# Tuning a nanobody against a DUF695 domain

The target is a DUF695 domain-containing protein from Flavobacteriales: MGLLSFFKSNKEDLDWDTIRSTEGVYPPNSITILMTETETGKPATGWLDLAYKDYPYKKYCPYNLQFSVEIDDSGSEELDMGTIEDYFKDLLKKECVVHVVARVATDFGMIMDMYIDNPEFAQATLMDLNEKEDKWIEFGCGFKYDPKWKEYRRIASLVG

The starting binder is a nanobody (VHH): QVQLQESGGGLVQAGGSLRLSCAASGRTRSIKIMGWFRQAPGKEREFVAAINLNGGSTKYVDSVKGRFTISRDNSKNTVYLEMNSLKPEDTAVYYCGAGFFWSSLYLGEYSVFYWGQGTQVTVSS

Backbone model:
Amino acid sequence: MGLLSFFKSNKEDLDWDTIRSTEGVYPPNSITILMTETETGKPATGWLDLAYKDYPYKKYCPYNLQFSVEIDDSGSEELDMGTIEDYFKDLLKKECVVHVVARVATDFGMIMDMYIDNPEFAQATLMDLNEKEDKWIEFGCGFKYDPKWKEYRRIASLVG
Amino acid sequence: QVQLQESGGGLVQAGGSLRLSCAASGRTRSIKIMGWFRQAPGKEREFVAAINLNGGSTKYVDSVKGRFTISRDNSKNTVYLEMNSLKPEDTAVYYCGAGFFWSSLYLGEYSVFYWGQGTQVTVSS
Repeated sequence: MGLLSFFKSNKEDLDWDTIRSTEGVYPPNSITILMTETETGKPATGWLDLAYKDYPYKKYCPYNLQFSVEIDDSGSEELDMGTIEDYFKDLLKKECVVHVVARVATDFGMIMDMYIDNPEFAQATLMDLNEKEDKWIEFGCGFKYDPKWKEYRRIASLVG
Repeated sequence: QVQLQESGGGLVQAGGSLRLSCAASGRTRSIKIMGWFRQAPGKEREFVAAINLNGGSTKYVDSVKGRFTISRDNSKNTVYLEMNSLKPEDTAVYYCGAGFFWSSLYLGEYSVFYWGQGTQVTVSS
């Protein structure tokens, strides 16, 4: 409950309400190859979006949201990583600014890293999705308060 | 839906011990991490301990290290908090929480998707 008060105490962010509706909130993509490892040391290859390196509005999107998504190898559907990314982006963008900053393919599926401004909406939405009985997608997710985007800088340091 | 039920709270003298239990029921398959939080009167809820249900790794807040132990029984969908050498400052309502992500680096308030009702622990001096 204290986080709701925190968001209210930032009401001078009326500038953010204006900024978030402008073209500049989503910078043009600048994708580079990311080659890294999972926590178990297995190779993971994907991309990092360098458009966010000097992104000016990081402080307004202070929640790092990381997904792990299992991709079933059943072959009955053409679920690819881009389709899965778009699904979660579209779902969350109903009430969040959503910056997908990195995505990697793993041996089990994919990992996707985001920064968002509205963690309450995102949590409620993902909780509702998790409680649905259909199992077309098996995911885990976690939130971290990261107003200086330390996780983004850590990932970017791996590129070069 | 997931329901979390705490038990084991009570009144104990300083230096004493208690064991809290949290049983998860319902659609528990997606739960990857469980933990304990506490809230003393007039204070914000704070993290106490967590356990990753897949690998068993644990994390504790510094003030309880060496005194509290979190453990799990996956066959019962239950986690436990053994609290030893209790101090009056441990007095609080203790809440069980559950989340979908196994990294303790992401164990913040929004990462806890299900909460229990809480159980009172009172440590008398």

The site combines a helical face of the target, including Gln123, Leu126, Met127, Asn130 and Glu131, with neighbouring strands that carry Asn64, Gln66 and the stretch from Phe139 to Tyr145. The nanobody meets both mainly through CDR3, while CDR1 lies near target Asn130, Glu131 and Lys135. Residues are numbered sequentially along each chain, not by an antibody scheme.

All structures and binding outcomes here come from computation, and none has been measured. Each step makes one or more substitutions in the best binder so far, called the template, and is judged against it.

## Step 1. p.Leu105Asp

With p.Leu105Asp, the nanobody is predicted to bind far better. This CDR3 position only grazes target Lys144, whether it holds leucine or aspartate, so the contacts do not explain the size of the gain. One possible reading is that a spot beside a charged lysine suits a side chain with a polar group better than a purely aliphatic one. The variant becomes the template.

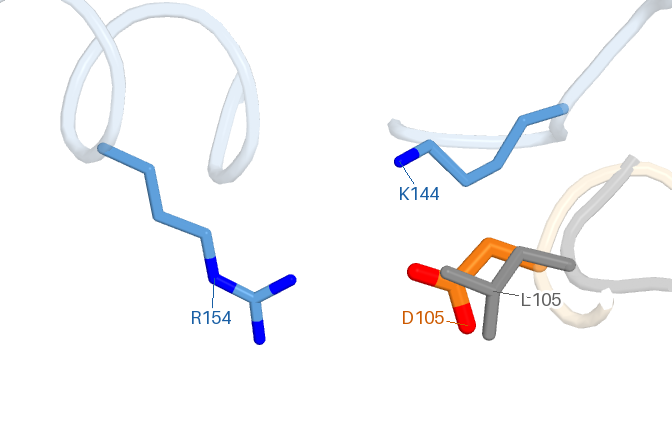
The p.Leu105Asp substitution near target Lys144 and Arg154, with the old side chain in gray, the new one in orange and target residues in blue. Throughout, dashed lines are the polar contacts of just the one model drawn; the text follows the consensus of the predictions, so the two can differ.

## Step 2. p.Phe101Trp/p.Tyr110Trp/p.Ser111His

The combination p.Phe101Trp/p.Tyr110Trp/p.Ser111His is expected to reduce affinity sharply, and the model cannot place the variant with confidence. In the template's CDR3, Phe101 lies across target Gln66, Ser68 and Gly140 to Gly142. Binder Tyr110 rests against target Tyr63, Pro119, Glu120 and Phe143, and binder Ser111 hydrogen-bonds to the Phe143 backbone. Every replacement is larger, so crowding is plausible, though no single one can be blamed. The template stays.

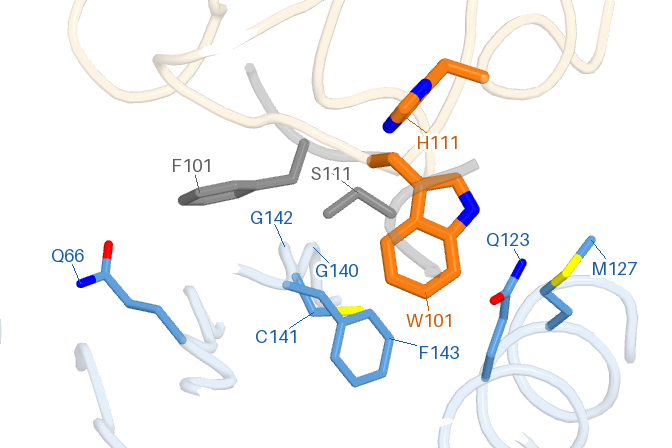
The p.Phe101Trp and p.Ser111His substitutions, with target Gln66, Gln123, Met127 and Gly140 to Phe143.

## Step 3. p.Asp105Glu/p.Phe113Tyr

The pair p.Asp105Glu/p.Phe113Tyr ranks far worse and yields no dependable pose. Glutamate keeps the charge at a CDR3 position that hardly meets the target. Binder Phe113, by contrast, nestles among target Gln123, Leu126, Met127, Cys141 and Phe143. Burying a hydroxyl in such largely nonpolar surroundings can be costly, which makes the tyrosine the likelier cause, although the pair cannot prove it. Neither substitution is kept.

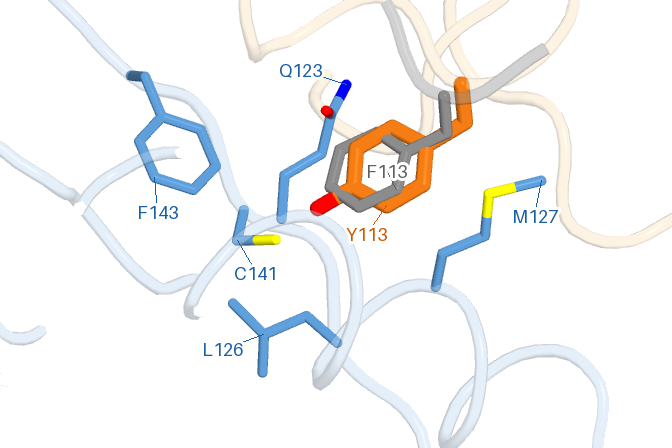
The p.Phe113Tyr substitution among target Gln123, Leu126, Met127, Cys141 and Phe143.

## Step 4. p.Arg29Lys/p.Ser30Arg/p.Tyr114Ile

Under p.Arg29Lys/p.Ser30Arg/p.Tyr114Ile, the modelled interaction gets weaker. CDR1 position 29 has no lasting contact before or after. Binder Arg30 preserves serine's hydrogen bond to target Asn130, forms a salt bridge with Glu138 and bonds to the Phe139 backbone, but it also brings positive charge close to target Lys135.

In CDR3, Ile114 gives up the tyrosine's hydrogen bond and packing with target Glu131. Binder Arg27 loses its bond to that residue's backbone, and binder Phe101 slips off target Ser68 and Gly140, while binder Trp102 picks up target Glu39 and Ser68. The losses apparently outweigh the gains, so a new salt bridge is no guarantee of progress. The template is unchanged.

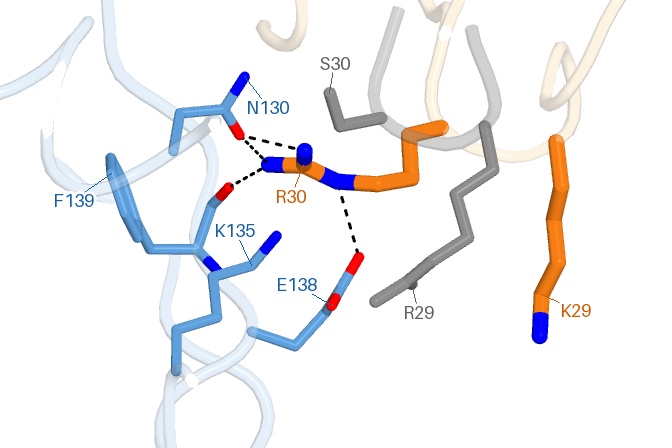
The p.Ser30Arg and p.Arg29Lys substitutions, with target Asn130, Lys135, Glu138 and Phe139.

## Step 5. p.Ser111Met

On its own, p.Ser111Met is predicted to bind far more weakly, with no reliable arrangement on the target. The CDR3 serine offers a small hydroxyl to the backbone of target Phe143. Methionine cannot make that bond and needs much more room, which is probably lacking where the target's helix meets its strand. Serine is retained.

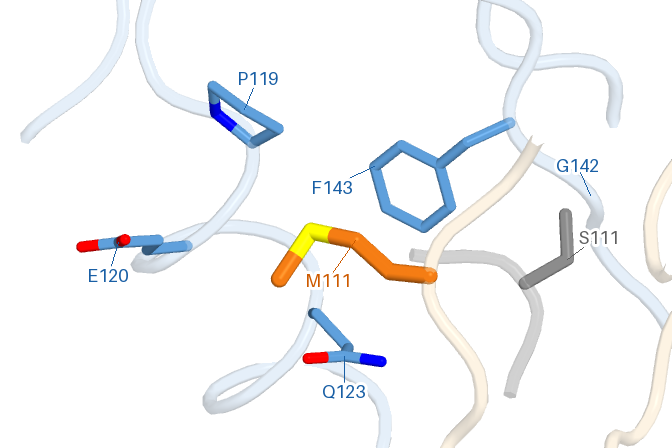
The p.Ser111Met variant laid onto the template's pose, with target Pro119, Glu120, Gln123, Gly142 and Phe143.

## Step 6. p.Ser30Asp/p.Val112Ala

Introducing p.Ser30Asp/p.Val112Ala is expected to reduce affinity greatly, and the pose becomes uncertain. In the template, CDR1 Ser30 hydrogen-bonds to target Asn130, and CDR3 Val112 bonds through its backbone to target Gln123. Alanine has the same backbone groups, and aspartate can accept hydrogen bonds, so these contacts offer no clear explanation. Valine may help shape the loop, but that is conjecture. Both substitutions are dropped.

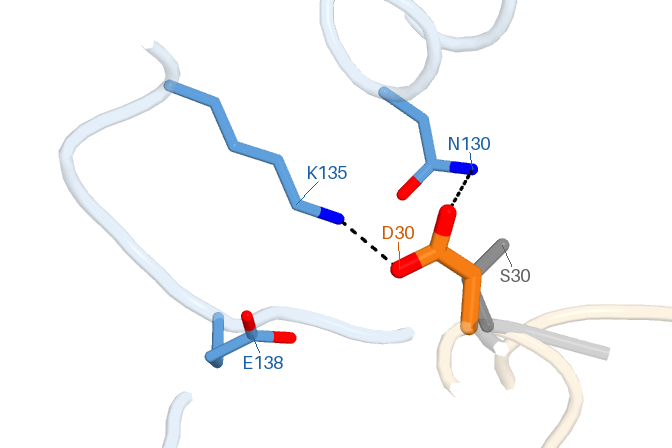
The p.Ser30Asp substitution beside target Asn130, Lys135 and Glu138.

## Step 7. p.Arg27Trp/p.Gly108Trp/p.Phe113Gly

The variant p.Arg27Trp/p.Gly108Trp/p.Phe113Gly is predicted to bind much worse and finds no convincing position. It removes the CDR1 arginine that bonds to the backbone of target Glu131, and puts a large ring where CDR3 Gly108 just brushes target Phe143. It also strips away the binder ring that rests on target Leu126, Met127 and their neighbours. Any of these could be damaging, and the template stands.

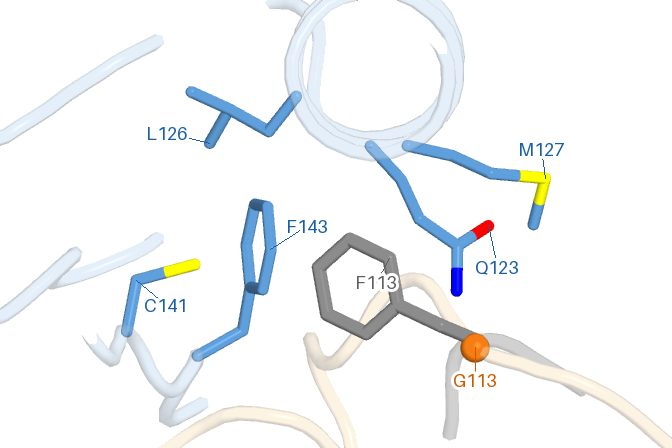
The p.Phe113Gly substitution laid onto the template's pose, with target Gln123, Leu126, Met127, Cys141 and Phe143.

## Step 8. p.Arg29Leu/p.Ser30Glu/p.Ser111Gly

With p.Arg29Leu/p.Ser30Glu/p.Ser111Gly, predicted binding is about the same. Binder position 29 again makes no stable contact. Binder Glu30 keeps the bond to target Asn130 and forms a salt bridge with Lys135, but sits near the negative Glu138. This mirrors the arginine of step 4: either charge finds both a partner and a repelling neighbour.

Binder Gly111 loses serine's bond to target Phe143, while binder Tyr106 gains a backbone bond to that residue and binder Phe101 leaves target Ser68 and Gly140. Since glycine is tolerated here, methionine's problem was probably bulk more than the missing hydroxyl. Nothing is carried forward.

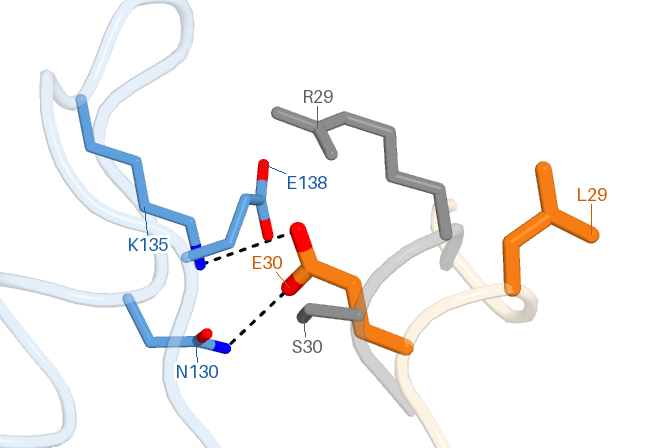
The p.Ser30Glu and p.Arg29Leu substitutions, with target Asn130, Lys135 and Glu138.

## Step 9. p.Phe100Leu/p.Phe101Tyr/p.Gly108Asp

Together, p.Phe100Leu/p.Phe101Tyr/p.Gly108Asp are expected to enhance affinity. All lie in CDR3. Leu100 packs against target Asn130 as phenylalanine did. Binder Tyr101 keeps most of the old ring's contacts with the strands and adds a hydrogen bond to target Gln66, a polar partner well suited to a hydroxyl. Binder Asp108 now presses against target Phe143 and makes a backbone-to-backbone bond with it.

Elsewhere, binder Trp102 reaches target Glu39, binder Tyr110 packs against target Gln123, and binder Tyr114 bonds to target Asn130, though binder Phe113 loses Phe143. The credit cannot be divided, and all three substitutions enter the template.

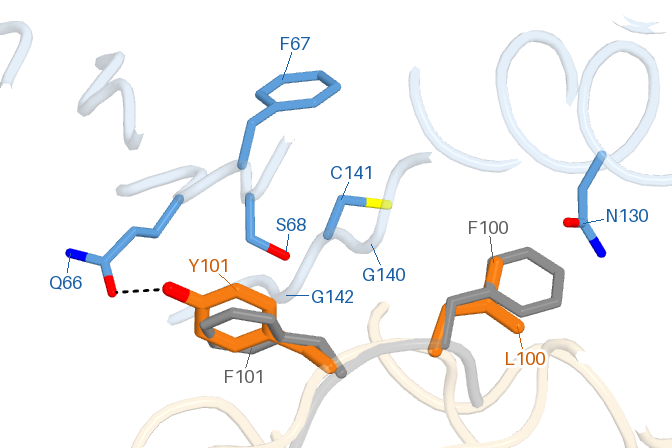
The p.Phe101Tyr and p.Phe100Leu substitutions, with target Gln66 to Ser68, Asn130 and Gly140 to Gly142.

## Step 10. p.Arg27Gly/p.Asp105Tyr/p.Tyr114Phe

The set p.Arg27Gly/p.Asp105Tyr/p.Tyr114Phe ranks about level with the template. In CDR1, Gly27 abandons the arginine's contact with target Glu133. In CDR3, Phe114 loses the tyrosine's hydrogen bonds to target Asn130 and Glu131 and its packing on Met127, while Tyr105 settles against target Lys144.

Binder Leu100 and Asp108 gain bonds to the target backbone at Cys141 and Tyr145, respectively, which may offset the losses. Evidently neither the negative charge at binder position 105 nor the hydroxyl at 114 is indispensable in this combination. The template is kept.

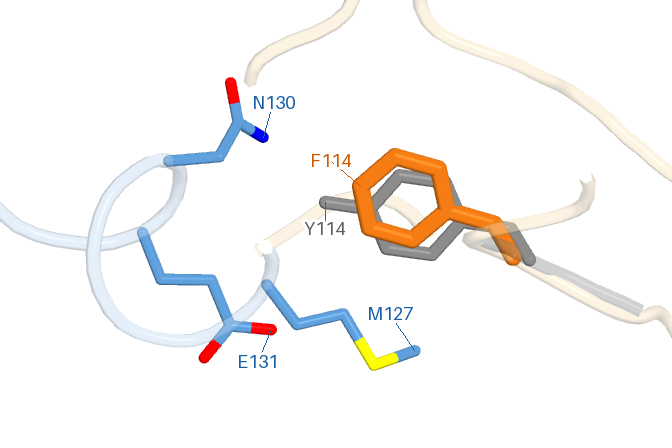
The p.Tyr114Phe substitution beside target Met127, Asn130 and Glu131.

## Step 11. p.Leu100Ser/p.Tyr101Leu/p.Phe113Gln

After p.Leu100Ser/p.Tyr101Leu/p.Phe113Gln, the modelled interaction gets far weaker, and no trustworthy pose remains. These CDR3 substitutions shrink the side chain against target Asn130, remove the ring and hydroxyl at target Gln66, and offer a polar amide to target Leu126 and Met127. The combined loss of nonpolar packing is a likely cause, and the variant is set aside.

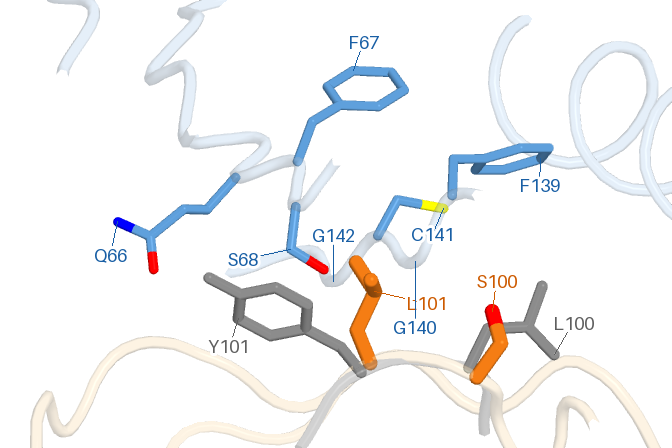
The p.Tyr101Leu and p.Leu100Ser substitutions laid onto the template's pose, with target Gln66 to Ser68 and Phe139 to Gly142.

## Step 12. p.Ser104Pro/p.Leu107Val

The nanobody carrying p.Ser104Pro/p.Leu107Val is predicted to bind more tightly. CDR3 position 104 stays clear of the target, and 107 only skims target Phe143 before and after, so direct contacts do not account for the gain. Proline and the beta-branched valine both restrict the backbone and may steady the loop in a useful shape.

The surrounding changes are mixed. Binder Leu100 gains target Phe139, but binder Trp102 loses target Glu39, binder Phe113 loses target Cys141, and binder Arg27 approaches the like charge of target Lys135. Both substitutions join the template.

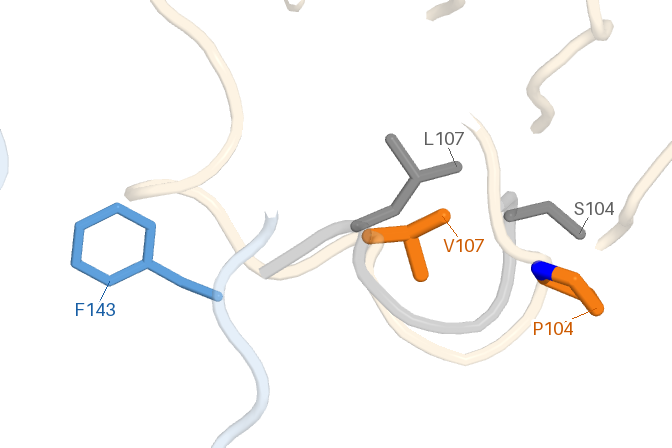
The p.Leu107Val and p.Ser104Pro substitutions, with target Phe143.

## Step 13. p.Arg29Ser

The single substitution p.Arg29Ser leaves predicted affinity essentially unchanged. Neither side chain holds a contact with the target, as was also true of lysine and leucine at this CDR1 position. It appears to contribute little, and the template keeps arginine.

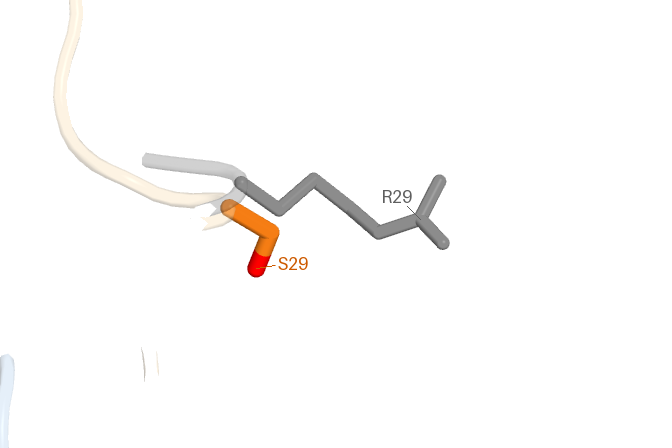
The p.Arg29Ser substitution, with no target residue close enough to be drawn.

## Step 14. p.Asp108Gly/p.Ser111Gly

The double substitution p.Asp108Gly/p.Ser111Gly is predicted to bind worse. Both CDR3 positions fall back to glancing contact with target Phe143, as Asp108's packing and Ser111's hydrogen bond disappear. Binder Leu100 trades packing on target Phe139 for a backbone bond to Cys141, and binder Tyr101 loses target Ser68 and Gly140.

The same glycine pair was tolerated in step 8, but in a different loop sequence. Here the results may point to a benefit from Asp108, or from limiting flexibility, without isolating either. The template is retained.

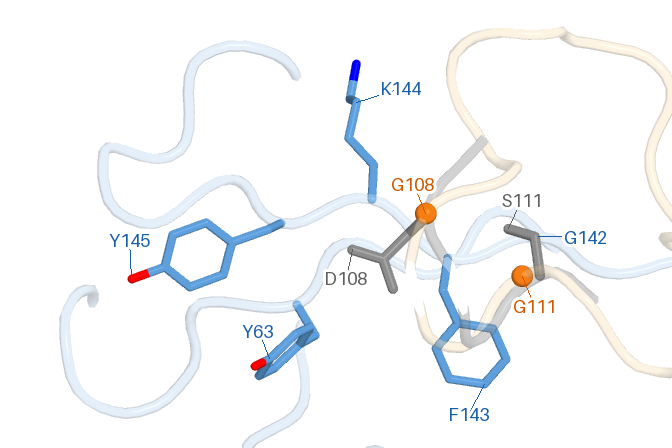
The p.Asp108Gly and p.Ser111Gly substitutions, with target Tyr63 and Gly142 to Tyr145.

## Step 15. p.Tyr106Leu/p.Phe113Trp

With p.Tyr106Leu/p.Phe113Trp, the design ranks far worse. CDR3 Tyr106 both packs against and hydrogen-bonds to target Asn64, Gln66 and Lys144, whereas leucine retains only the contacts with target Gly142 and Phe143. Binder Trp113 extends beyond target Leu126 and Met127 to Asn130, Phe139 and Cys141, while binder Leu100 loses Phe139. The vanished polar network is the most visible cost, though the larger ring may also disturb the fit. Neither substitution is adopted.

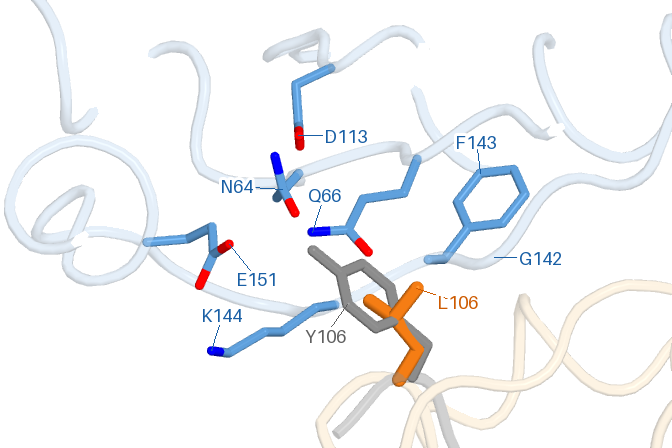
The p.Tyr106Leu substitution, with target Asn64, Gln66, Asp113, Gly142 to Lys144 and Glu151.

## The resulting design

The best design is the template from step 12: QVQLQESGGGLVQAGGSLRLSCAASGRTRSIKIMGWFRQAPGKEREFVAAINLNGGSTKYVDSVKGRFTISRDNSKNTVYLEMNSLKPEDTAVYYCGAGLYWSPDYVDEYSVFYWGQGTQVTVSS

It carries p.Phe100Leu/p.Phe101Tyr/p.Ser104Pro/p.Leu105Asp/p.Leu107Val/p.Gly108Asp, all in CDR3. It is predicted to bind far better than the starting nanobody, and its interface is modelled with confidence.

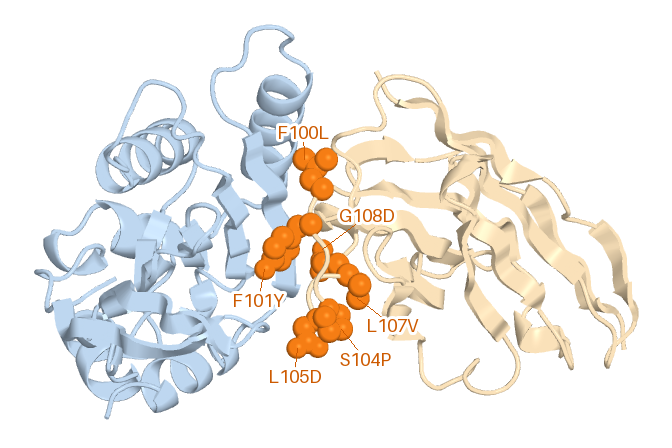
The whole final complex, with the target in pale blue, the binder in pale orange and side chains that differ from the start as orange spheres.

## What this target wants

The predictions favor a CDR3 that spans strands and helix with aromatic side chains. Binder Tyr101 and Tyr106 lay their rings over the target's Gly140 to Phe143 stretch and make hydrogen bonds to its polar neighbours, notably Gln66. Binder Tyr110 lies between target Tyr63, Pro119, Glu120, Gln123 and Phe143, and binder Phe113 covers target Leu126 and Met127. Every variant that replaced Phe113 ranks far worse, although each carried other substitutions too.

Around these rings, the models favor a small residue at binder position 111, preferably serine, and aspartate over leucine at 105. Leu100 with Tyr101 and Asp108, and Pro104 with Val107, are supported as groups. Binder Tyr114 engages target Asn130 and Glu131, with phenylalanine tolerated in one combination, while binder position 29 appears free to vary.

The predictions argue against bulk at binder position 111 and against trading the central rings for aliphatic or polar side chains. They also show no advantage in a charge at binder position 30, where target Lys135 and Glu138 present opposite charges side by side.